How does a small protein grip a surface made largely of leucine, proline and aromatic rings? Such side chains offer few hydrogen bonds, so a binder must match their shape while leaving neither its own polar groups nor the target's backbone buried without partners. Our target is a peptidase C39-like domain-containing protein from Intrasporangiaceae, and our binder is a three-helix minibinder of 68 residues. Every structure and binding effect below, however plausible, is computed rather than measured.

Target sequence: MAAPFRLVAGDHAPVQQTSTTCGSASLTIARMLANPAFAQWIRDGIRKDARDGDVPDAGTEAQRFAAYEQVVASRTNALVGAGRHLQLPWPRALGTPPWGALNELEYGATDPQADYDVTWFRHRGRVGLEHTYAALRARVRPGRPALLYVGNAWSPRHVVLVMPPTGEQELDVYEPSVGRVVDLPQHAFVERRLAVAGWDVPWAAVWADPHP

Starting binder: MKLSDQIAMFFEGMGRSPEEFRAIVDELVEEMRRRMPGFGDREREEIRRQIDTLREALELVEEDYERR

Folding the sequences together gives this model.
């Protein structure tokens, strides 16, 4: 029986393999948070799901994580994505498209009762961004991970995973370029002064709708 | 937001030229058409809609470039 995977500030996590795999890395962490047996395989190379599990192909956590990034990228960017759904294909060299990430979250790494959507909020004012930040806090749970797209004033450039909140503290994100959990302070989010891998503007989330 | 708008915005953030995007769209459309016979009628219609979406996104990218 695999213990739940936890990732908090100060912990080290795998780093994205390339500059274009931030979305795939974030989605892999999301699956680890939602699936203890999968997380055990990534961390330790031990597969409890295999019928009399083989020794893992790769010898290290980093190697298994990088291999799985490729699996995720092939699903999020293909014509046939997670859950065998047709989706608009996208070149892997151009990163993880939100529509492919949506399918990966909805059918691959999440509570089967969750309905996912892509919400763009780049143009929201201060009050709108305050509400958006509160919505992130309310919606994100271990079985309901969310991606946050960040960038500059003109475009989204990077993808991170919003970590499940702990109590009333401000949010954190898994930042795949350095493999660490970093702060996502509300004031920085609302004022478009983030310091997430050098990106300052929140653009969009791929997240679960709240329960009615 | 329409999918074509999302595609255009996502691509424009990459700092690549409209000519590069056109080449990418052409390659994607070629592969999608090559794979269409392996699908049923309903799936083929969906793929045609996706091709239209890609071409609409290309038009948006080209229009934005010309305004600059």
């Amino acid at each position: 029986m695999a213990a739940p995977f936890r990732l908090v500030a100060g912990d080290h996590a795998p780093v994205q393999q390339t500059s274009t795999t931030c979305g795939s890395a974030s989605l892999t962490i999301a699956r680890m948070l939602a699936n203890p047996a999968f997380a055990q395989w990534i961390r330790d190379g031990i597969r409890k799901d295999a019928r009399d599990g083989d020794v893992p192909d790769a010898g290290t956590e980093a190697q298994r994580f990088a291999a799985y990034e490729q699996v995720v990228a092939s699903r999020t960017n293909a014509l046939v994505g997670a859950g065998r759904h047709l989706q608009l294909p996208w070149p892997r060299a151009l990163g993880t498209p939100p529509w492919g990430a949506l399918n990966e979250l909805e059918y691959g790494a999440t509570d089967p009762q969750a309905d996912y959507d892509v919400t763009w909020f780049r143009h929201r004012g201060r009050v709108g961004l305050e509400h958006t930040y509160a919505a992130l806090r309310a919606r994100v749970r271990p079985g309901r991970p969310a991606l946050l797209y960040v960038g500059n004033a003109w475009s989204p450039r990077h993808v991170v995973l919003v970590m499940p909140p702990t109590g009333e503290q401000e949010l954190d994100v898994y930042e795949p370029s350095v493999g660490r959990v970093v702060d996502l302070p509300q004031h920085a989010f609302v004022e478009r002064r983030l310091a997430v891998a050098g990106w300052d503007v929140p653009w969009a989330a791929v997240w679960a709708d709240p329960h009615p | 937001m329409k999918l074509s708008d999302q595609i255009a915005m996502f691509f424009e953030g990459m700092g690549r030229s409209p000519e590069e995007f056109r080449a990418i769209v052409d390659e994607l459309v070629e592969e999608m058409r090559r794979r269409m016979p392996g699908f049923g009628d309903r799936e083929r219609e969906e793929i045609r809609r996706q091709i239209d979406t890609l071409r609409e996104a290309l038009e948006l990218v080209e229009e934005d470039y010309e305004r600059r």

The binder's first helix lies against target W90, W99, W120, Y149 and P156. Its second helix covers target P89 and P91, and its third, with the preceding loop, meets target L79, V80, L86 and L88. Each step alters the reference, meaning the best design so far, and is compared with it.

## Step 1: M1V

Binder M1, at the start of the chain, rests on target W120. With M1V, the predicted hold on the target is essentially unchanged, and the reference stays.

Valine still touches W120, although binder M9 loses target W203. This terminal position probably accepts more than one nonpolar shape.

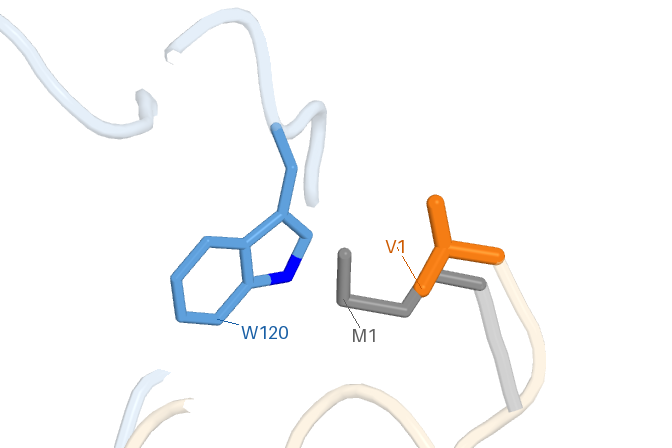
M1V beside target W120, with the old side chain gray, the new one orange and the target's residues blue. Each close-up shows one of several predicted models, with close polar atoms joined by dashes; the text goes by what most predictions agree on, which may be fewer bonds.

## Step 2: F39Y/I47V

Binder F39, in the loop before helix 3, lies against target L79, V80 and L86, while I47 in that helix meets L79. Predicted binding after F39Y/I47V is worse than that of the reference, so neither change is kept.

Y39 retains L79 and L86 but loses V80, and V47 only grazes the two leucines. Adding a hydroxyl and removing a methyl group may both spoil the fit to this aliphatic patch, but we cannot separate their effects.

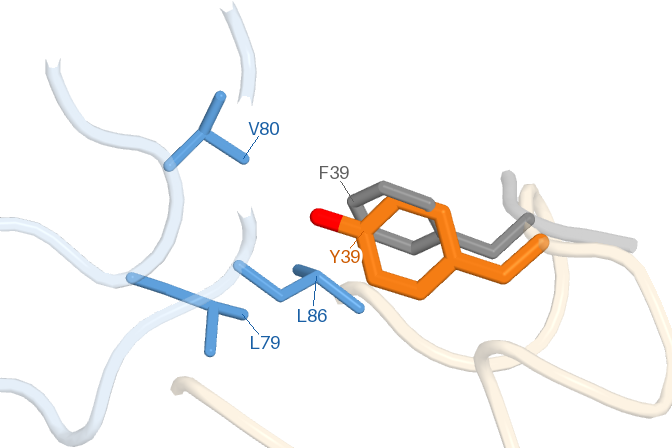
F39Y with target L79, V80 and L86.

## Step 3: M14F/E43I

Binder M14, at the end of helix 1, touches target L94, and E43 in helix 3 lies on target L86. Engineered into the reference, M14F/E43I is predicted to loosen binding, and the pair is dropped.

Both new side chains keep the same partners, while binder R16 loses L94 and F39 loses L86. One or both replacements may displace their neighbours. Greater hydrophobicity does not guarantee a better fit.

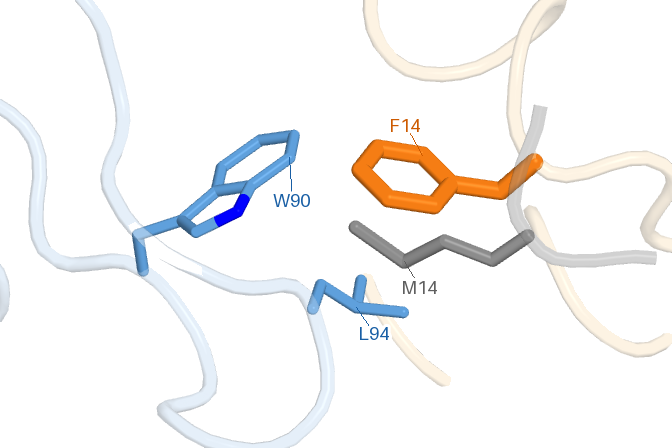
M14F with target W90 and L94.

## Step 4: I7E

Binder I7, in helix 1, nestles among target L88, W90 and W99. For the binder carrying I7E, the computed association is strongly disfavored relative to the reference, and the change is discarded.

The variant has no reliable modelled pose, so its contacts cannot be read. A likely cause is the cost of stripping water from a carboxylate and placing it among leucine and tryptophan side chains, with no positive charge to compensate.

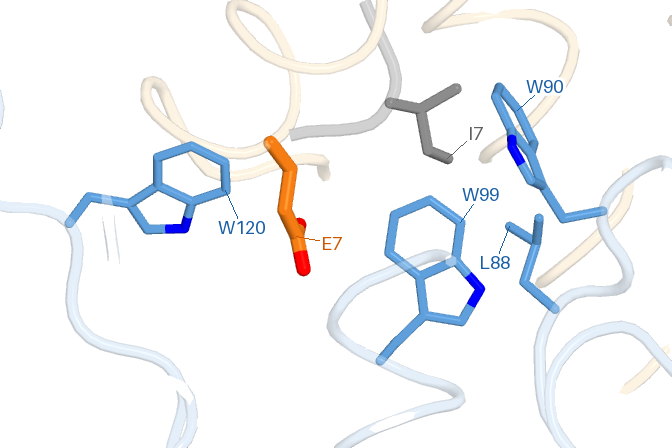
I7E, laid onto the earlier design's pose, with target L88, W90, W99 and W120.

## Step 5: M14H

We return to binder M14 and its contact with target L94. In the model, M14H likely makes a tighter binder, and this variant becomes the reference.

Histidine still presses against L94 and also forms a hydrogen bond to its backbone. Binder F11 gains contact with target W90 as well. Loops often leave backbone groups exposed, and an imidazole can satisfy one while offering a flat face for packing. That probably explains the gain, since neither methionine nor phenylalanine makes this bond.

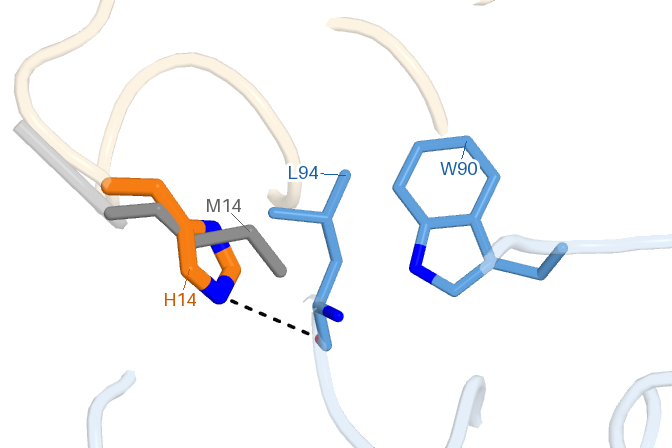
M14H with target W90 and L94.

## Step 6: G13A/R16G

The backbone of binder G13, in helix 1, hydrogen-bonds to target R157, and R16 in the following loop touches target L94. Put simply, G13A/R16G is expected to make the binder stick more tightly, and both changes enter the reference.

A13 only brushes target S155, P156 and R157, without the earlier hydrogen bond, and G16 has no lasting contact. Nearby, binder M9 gains S155 and P156, while F10 trades T96 and P97 for W120. The new residues' own contacts do not explain the gain. Alanine favors a helix and glycine accommodates turns, so either may help seat helix 1.

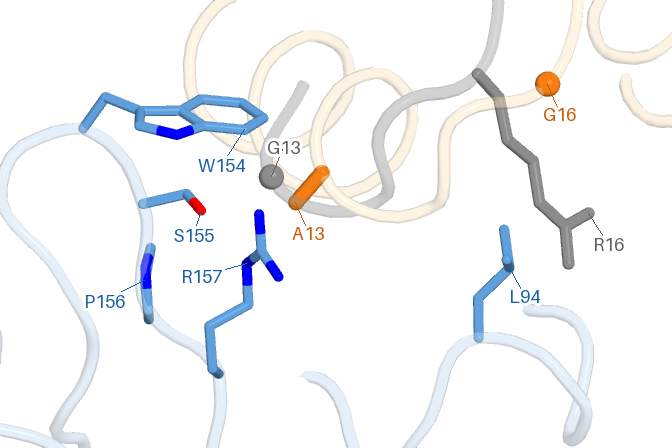
G13A/R16G with target L94, W154, S155, P156 and R157.

## Step 7: E31F/Q50L

Binder E31, in helix 2, has no persistent partner on the target, whereas Q50 in helix 3 lies on target L88. With E31F/Q50L, the predicted hold loosens, and the reference stays.

F31 reaches target P89, and L50 touches both Q87 and L88. Binder F10 regains P97, while M9 loses S155. The added packing does not account for a loss, and this pair alone cannot tell us which change is responsible.

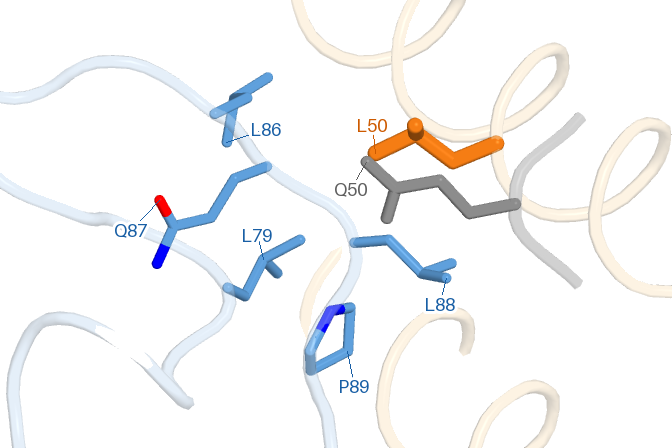
Q50L with target L79, L86, Q87, L88 and P89.

## Step 8: E31F

Now binder E31, which makes no stable target contact, changes on its own. Predicted binding after E31F is worse than that of the reference, so glutamate remains.

This time the ring settles on target L79. Its different partners in the two variants suggest that it has no well-defined pocket, and a water-facing glutamate may suit this edge better. E31F could thus explain the previous loss, leaving the effect of Q50L open.

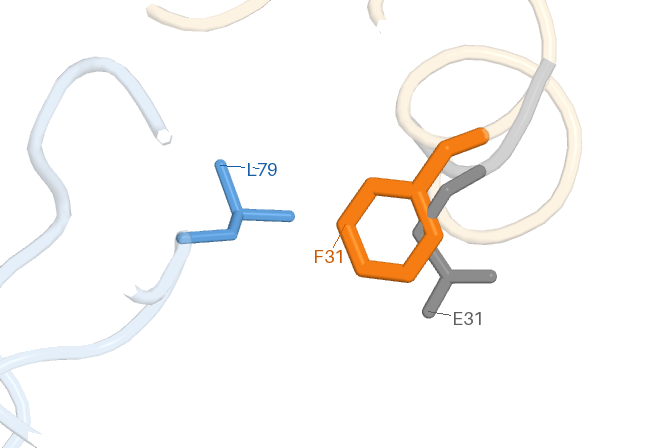
E31F beside target L79.

## Step 9: I7A/Q50L

Binder I7 contacts target L88, W90 and W99, and Q50 meets L88 from helix 3. Engineered into the reference, I7A/Q50L tightens predicted binding, and both changes are carried forward.

A7 touches only W90, while L50 covers Q87 and L88. Binder Q6 gains target W99, and M9 loses S155. Perhaps the smaller residue lets helix 1 settle against the tryptophans while leucine gives L88 a nonpolar partner. Neither change is tested alone, so the credit belongs to the pair.

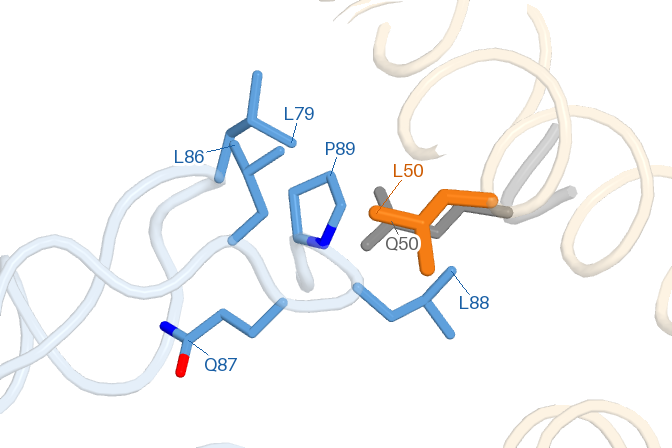
Q50L with target L79, L86, Q87, L88 and P89.

## Step 10: M1L/A7I

Binder M1 rests on target W120, and A7 on target W90. For the binder carrying M1L/A7I, the computed association is strongly disfavored, and the reference stays.

L1 keeps W120, and I7 recovers L88 and W99. However, binder L3 loses L88, Q6 loses W99 and M9 loses P156. Isoleucine may gain its contacts by propping up the rest of the helix. The earlier tolerance of valine at position 1 points suspicion toward A7I, without clearing M1L.

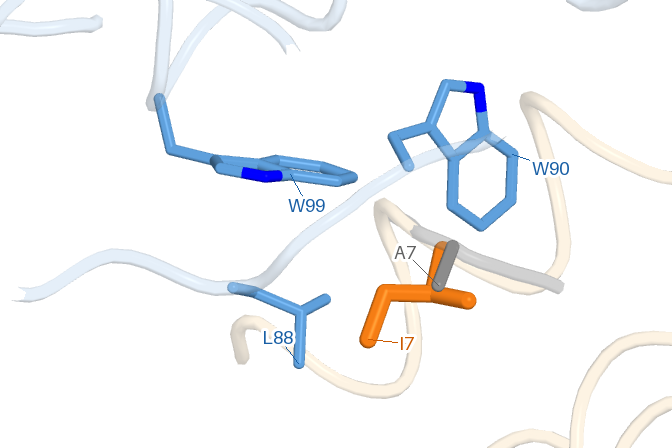
A7I with target L88, W90 and W99.

## Step 11: M32F

Binder M32, in helix 2, fits against target L79 and P89. In the model, M32F likely makes a much looser binder, and it is not kept.

Phenylalanine retains both partners and adds L88, so lost contacts are not the explanation. Methionine can bend to follow an uneven surface, whereas a broad, rigid ring may strain the packing around it.

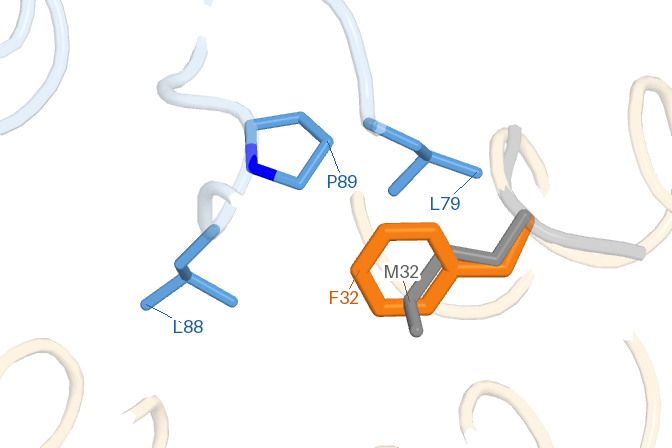
M32F with target L79, L88 and P89, the old binder laid onto the new pose.

## Step 12: A7R/I47V

Binder A7 touches target W90, and I47 now spans target L79 and L86. Put simply, A7R/I47V is expected to make the binder stick far less tightly, so both changes are dropped.

R7 finds no stable partner, and V47 keeps only L86. Binder M1 loses W120, and L3 loses L88 and W99. Arginine can stack on tryptophan, but here its length and charge seem to unseat the start of helix 1. The shorter valine may add to the loss.

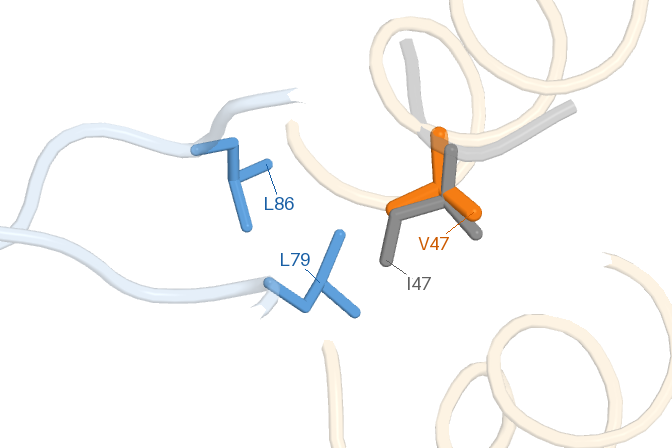
I47V with target L79 and L86.

## Step 13: A7I/H14R

Binder A7 sits on target W90, while H14 both touches target L94 and hydrogen-bonds to its backbone. With A7I/H14R, the predicted hold loosens greatly, and the reference stays.

R14 still touches L94 but bonds to the backbone of A93 instead, and I7 again reaches L88, W90 and W99. Binder L3 loses L88, M9 loses P156, F10 exchanges W120 for T96, and A13 gains S155. Helix 1 appears to be seated differently, and either change could contribute.

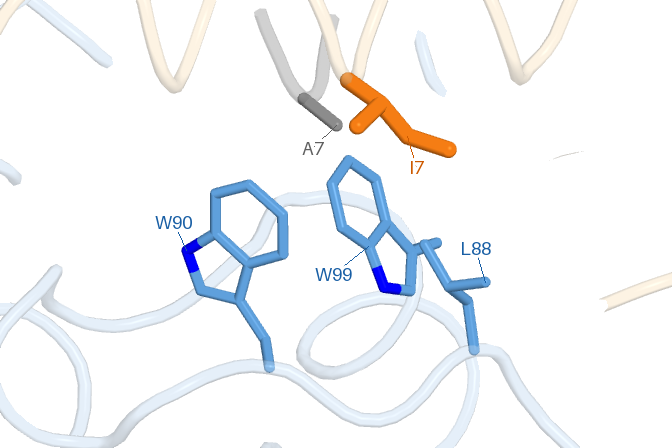
A7I with target L88, W90 and W99.

## Step 14: A7I/L54V

Binder A7 contacts target W90, and L54 in helix 3 contacts target L88. Predicted binding after A7I/L54V is worse than that of the reference, and neither change is kept.

I7 makes its familiar contacts and V54 retains L88. Binder A13 gains S155, L28 gains W90 and M32 gains L88, but L3 and T53 lose L88 and M9 loses P156. The losses at L3 and M9 recur whenever isoleucine returns, which suggests crowding at position 7, although A7I always comes with another change.

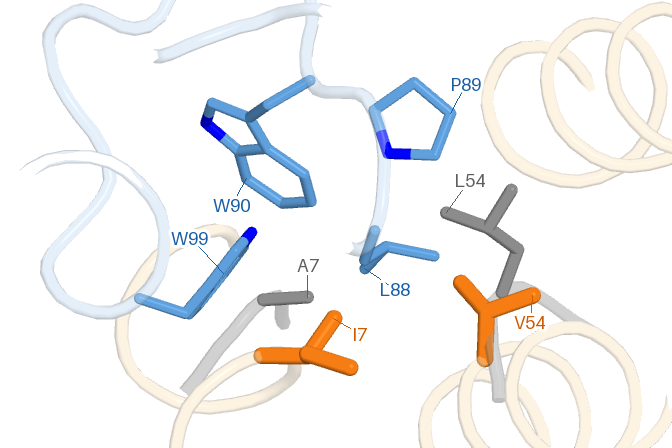
A7I/L54V with target L88, P89, W90 and W99.

## Step 15: F21D/I24W

In helix 2, binder F21 lies against target W90 and I24 against target P91. Engineered into the reference, F21D/I24W sharply loosens predicted binding, and the pair is discarded.

D21 has no lasting contact, while W24 spreads over P89, W90 and P91. The binder shifts: M1 leaves W120 for W99 and V118, and L3 leaves L88 and W99 for Q87. Replacing an aromatic partner of W90 with a charge, adding bulk nearby, or both may force this rearrangement.

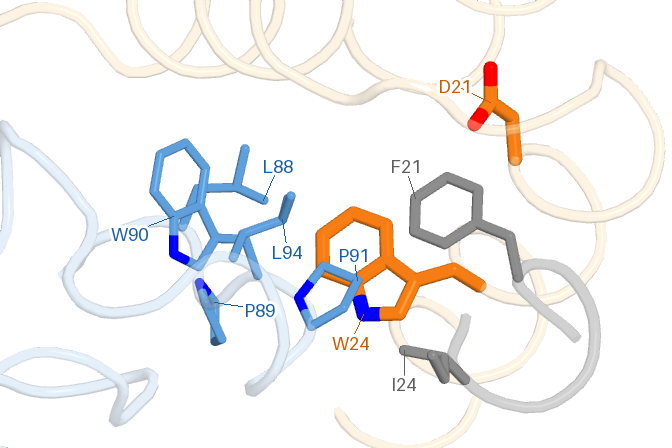
F21D/I24W with target L88, P89, W90, P91 and L94.

## The resulting design

The best design overall is the reference from step 9, carrying I7A/G13A/M14H/R16G/Q50L. It is predicted to bind far better than the starting binder, and its interface is modelled with confidence.

Final binder: MKLSDQAAMFFEAHGGSPEEFRAIVDELVEEMRRRMPGFGDREREEIRRLIDTLREALELVEEDYERR

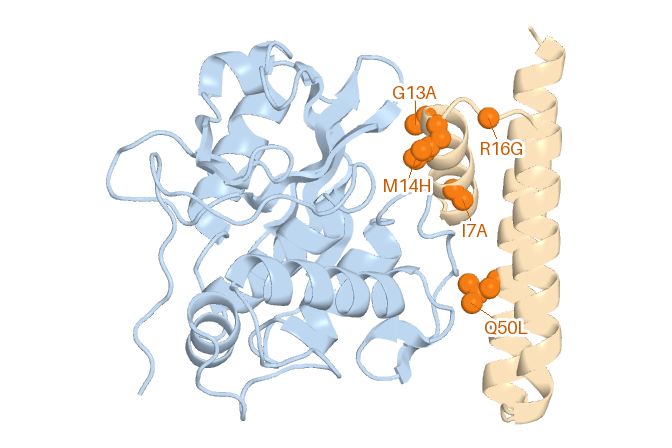
The whole final complex, with the target pale blue, the binder pale orange and side chains that differ from the start shown as orange spheres.

## What this target asks of a binder

The predictions favor closely fitted nonpolar packing. On helix 1, binder L3, Q6, M9 and F10 cover the aromatic region around target W90, W99, W120 and Y149, although their roles are inferred from contacts alone. Position 7 does best with a small, uncharged alanine, in combination with L50. Histidine at 14 supplies packing and a backbone hydrogen bond at target L94, with A13 and G16 favored together around it. Position 1 tolerates methionine or valine.

On the other helices and their connecting loop, the predictions favor keeping aromatic F21 against target W90, I24 against P91 and flexible M32 against L79 and P89. Binder F39 and I47 cover the patch at L79 and L86, and L50 and L54 cover L88. Much of this evidence comes from paired changes.

The models argue against charge at position 7, phenylalanine at 31 or 32 and, less certainly, shorter side chains at 47 or 54. Above all, they favor side chains that leave their neighbours well seated, since a residue can gain contacts while predicted binding as a whole weakens.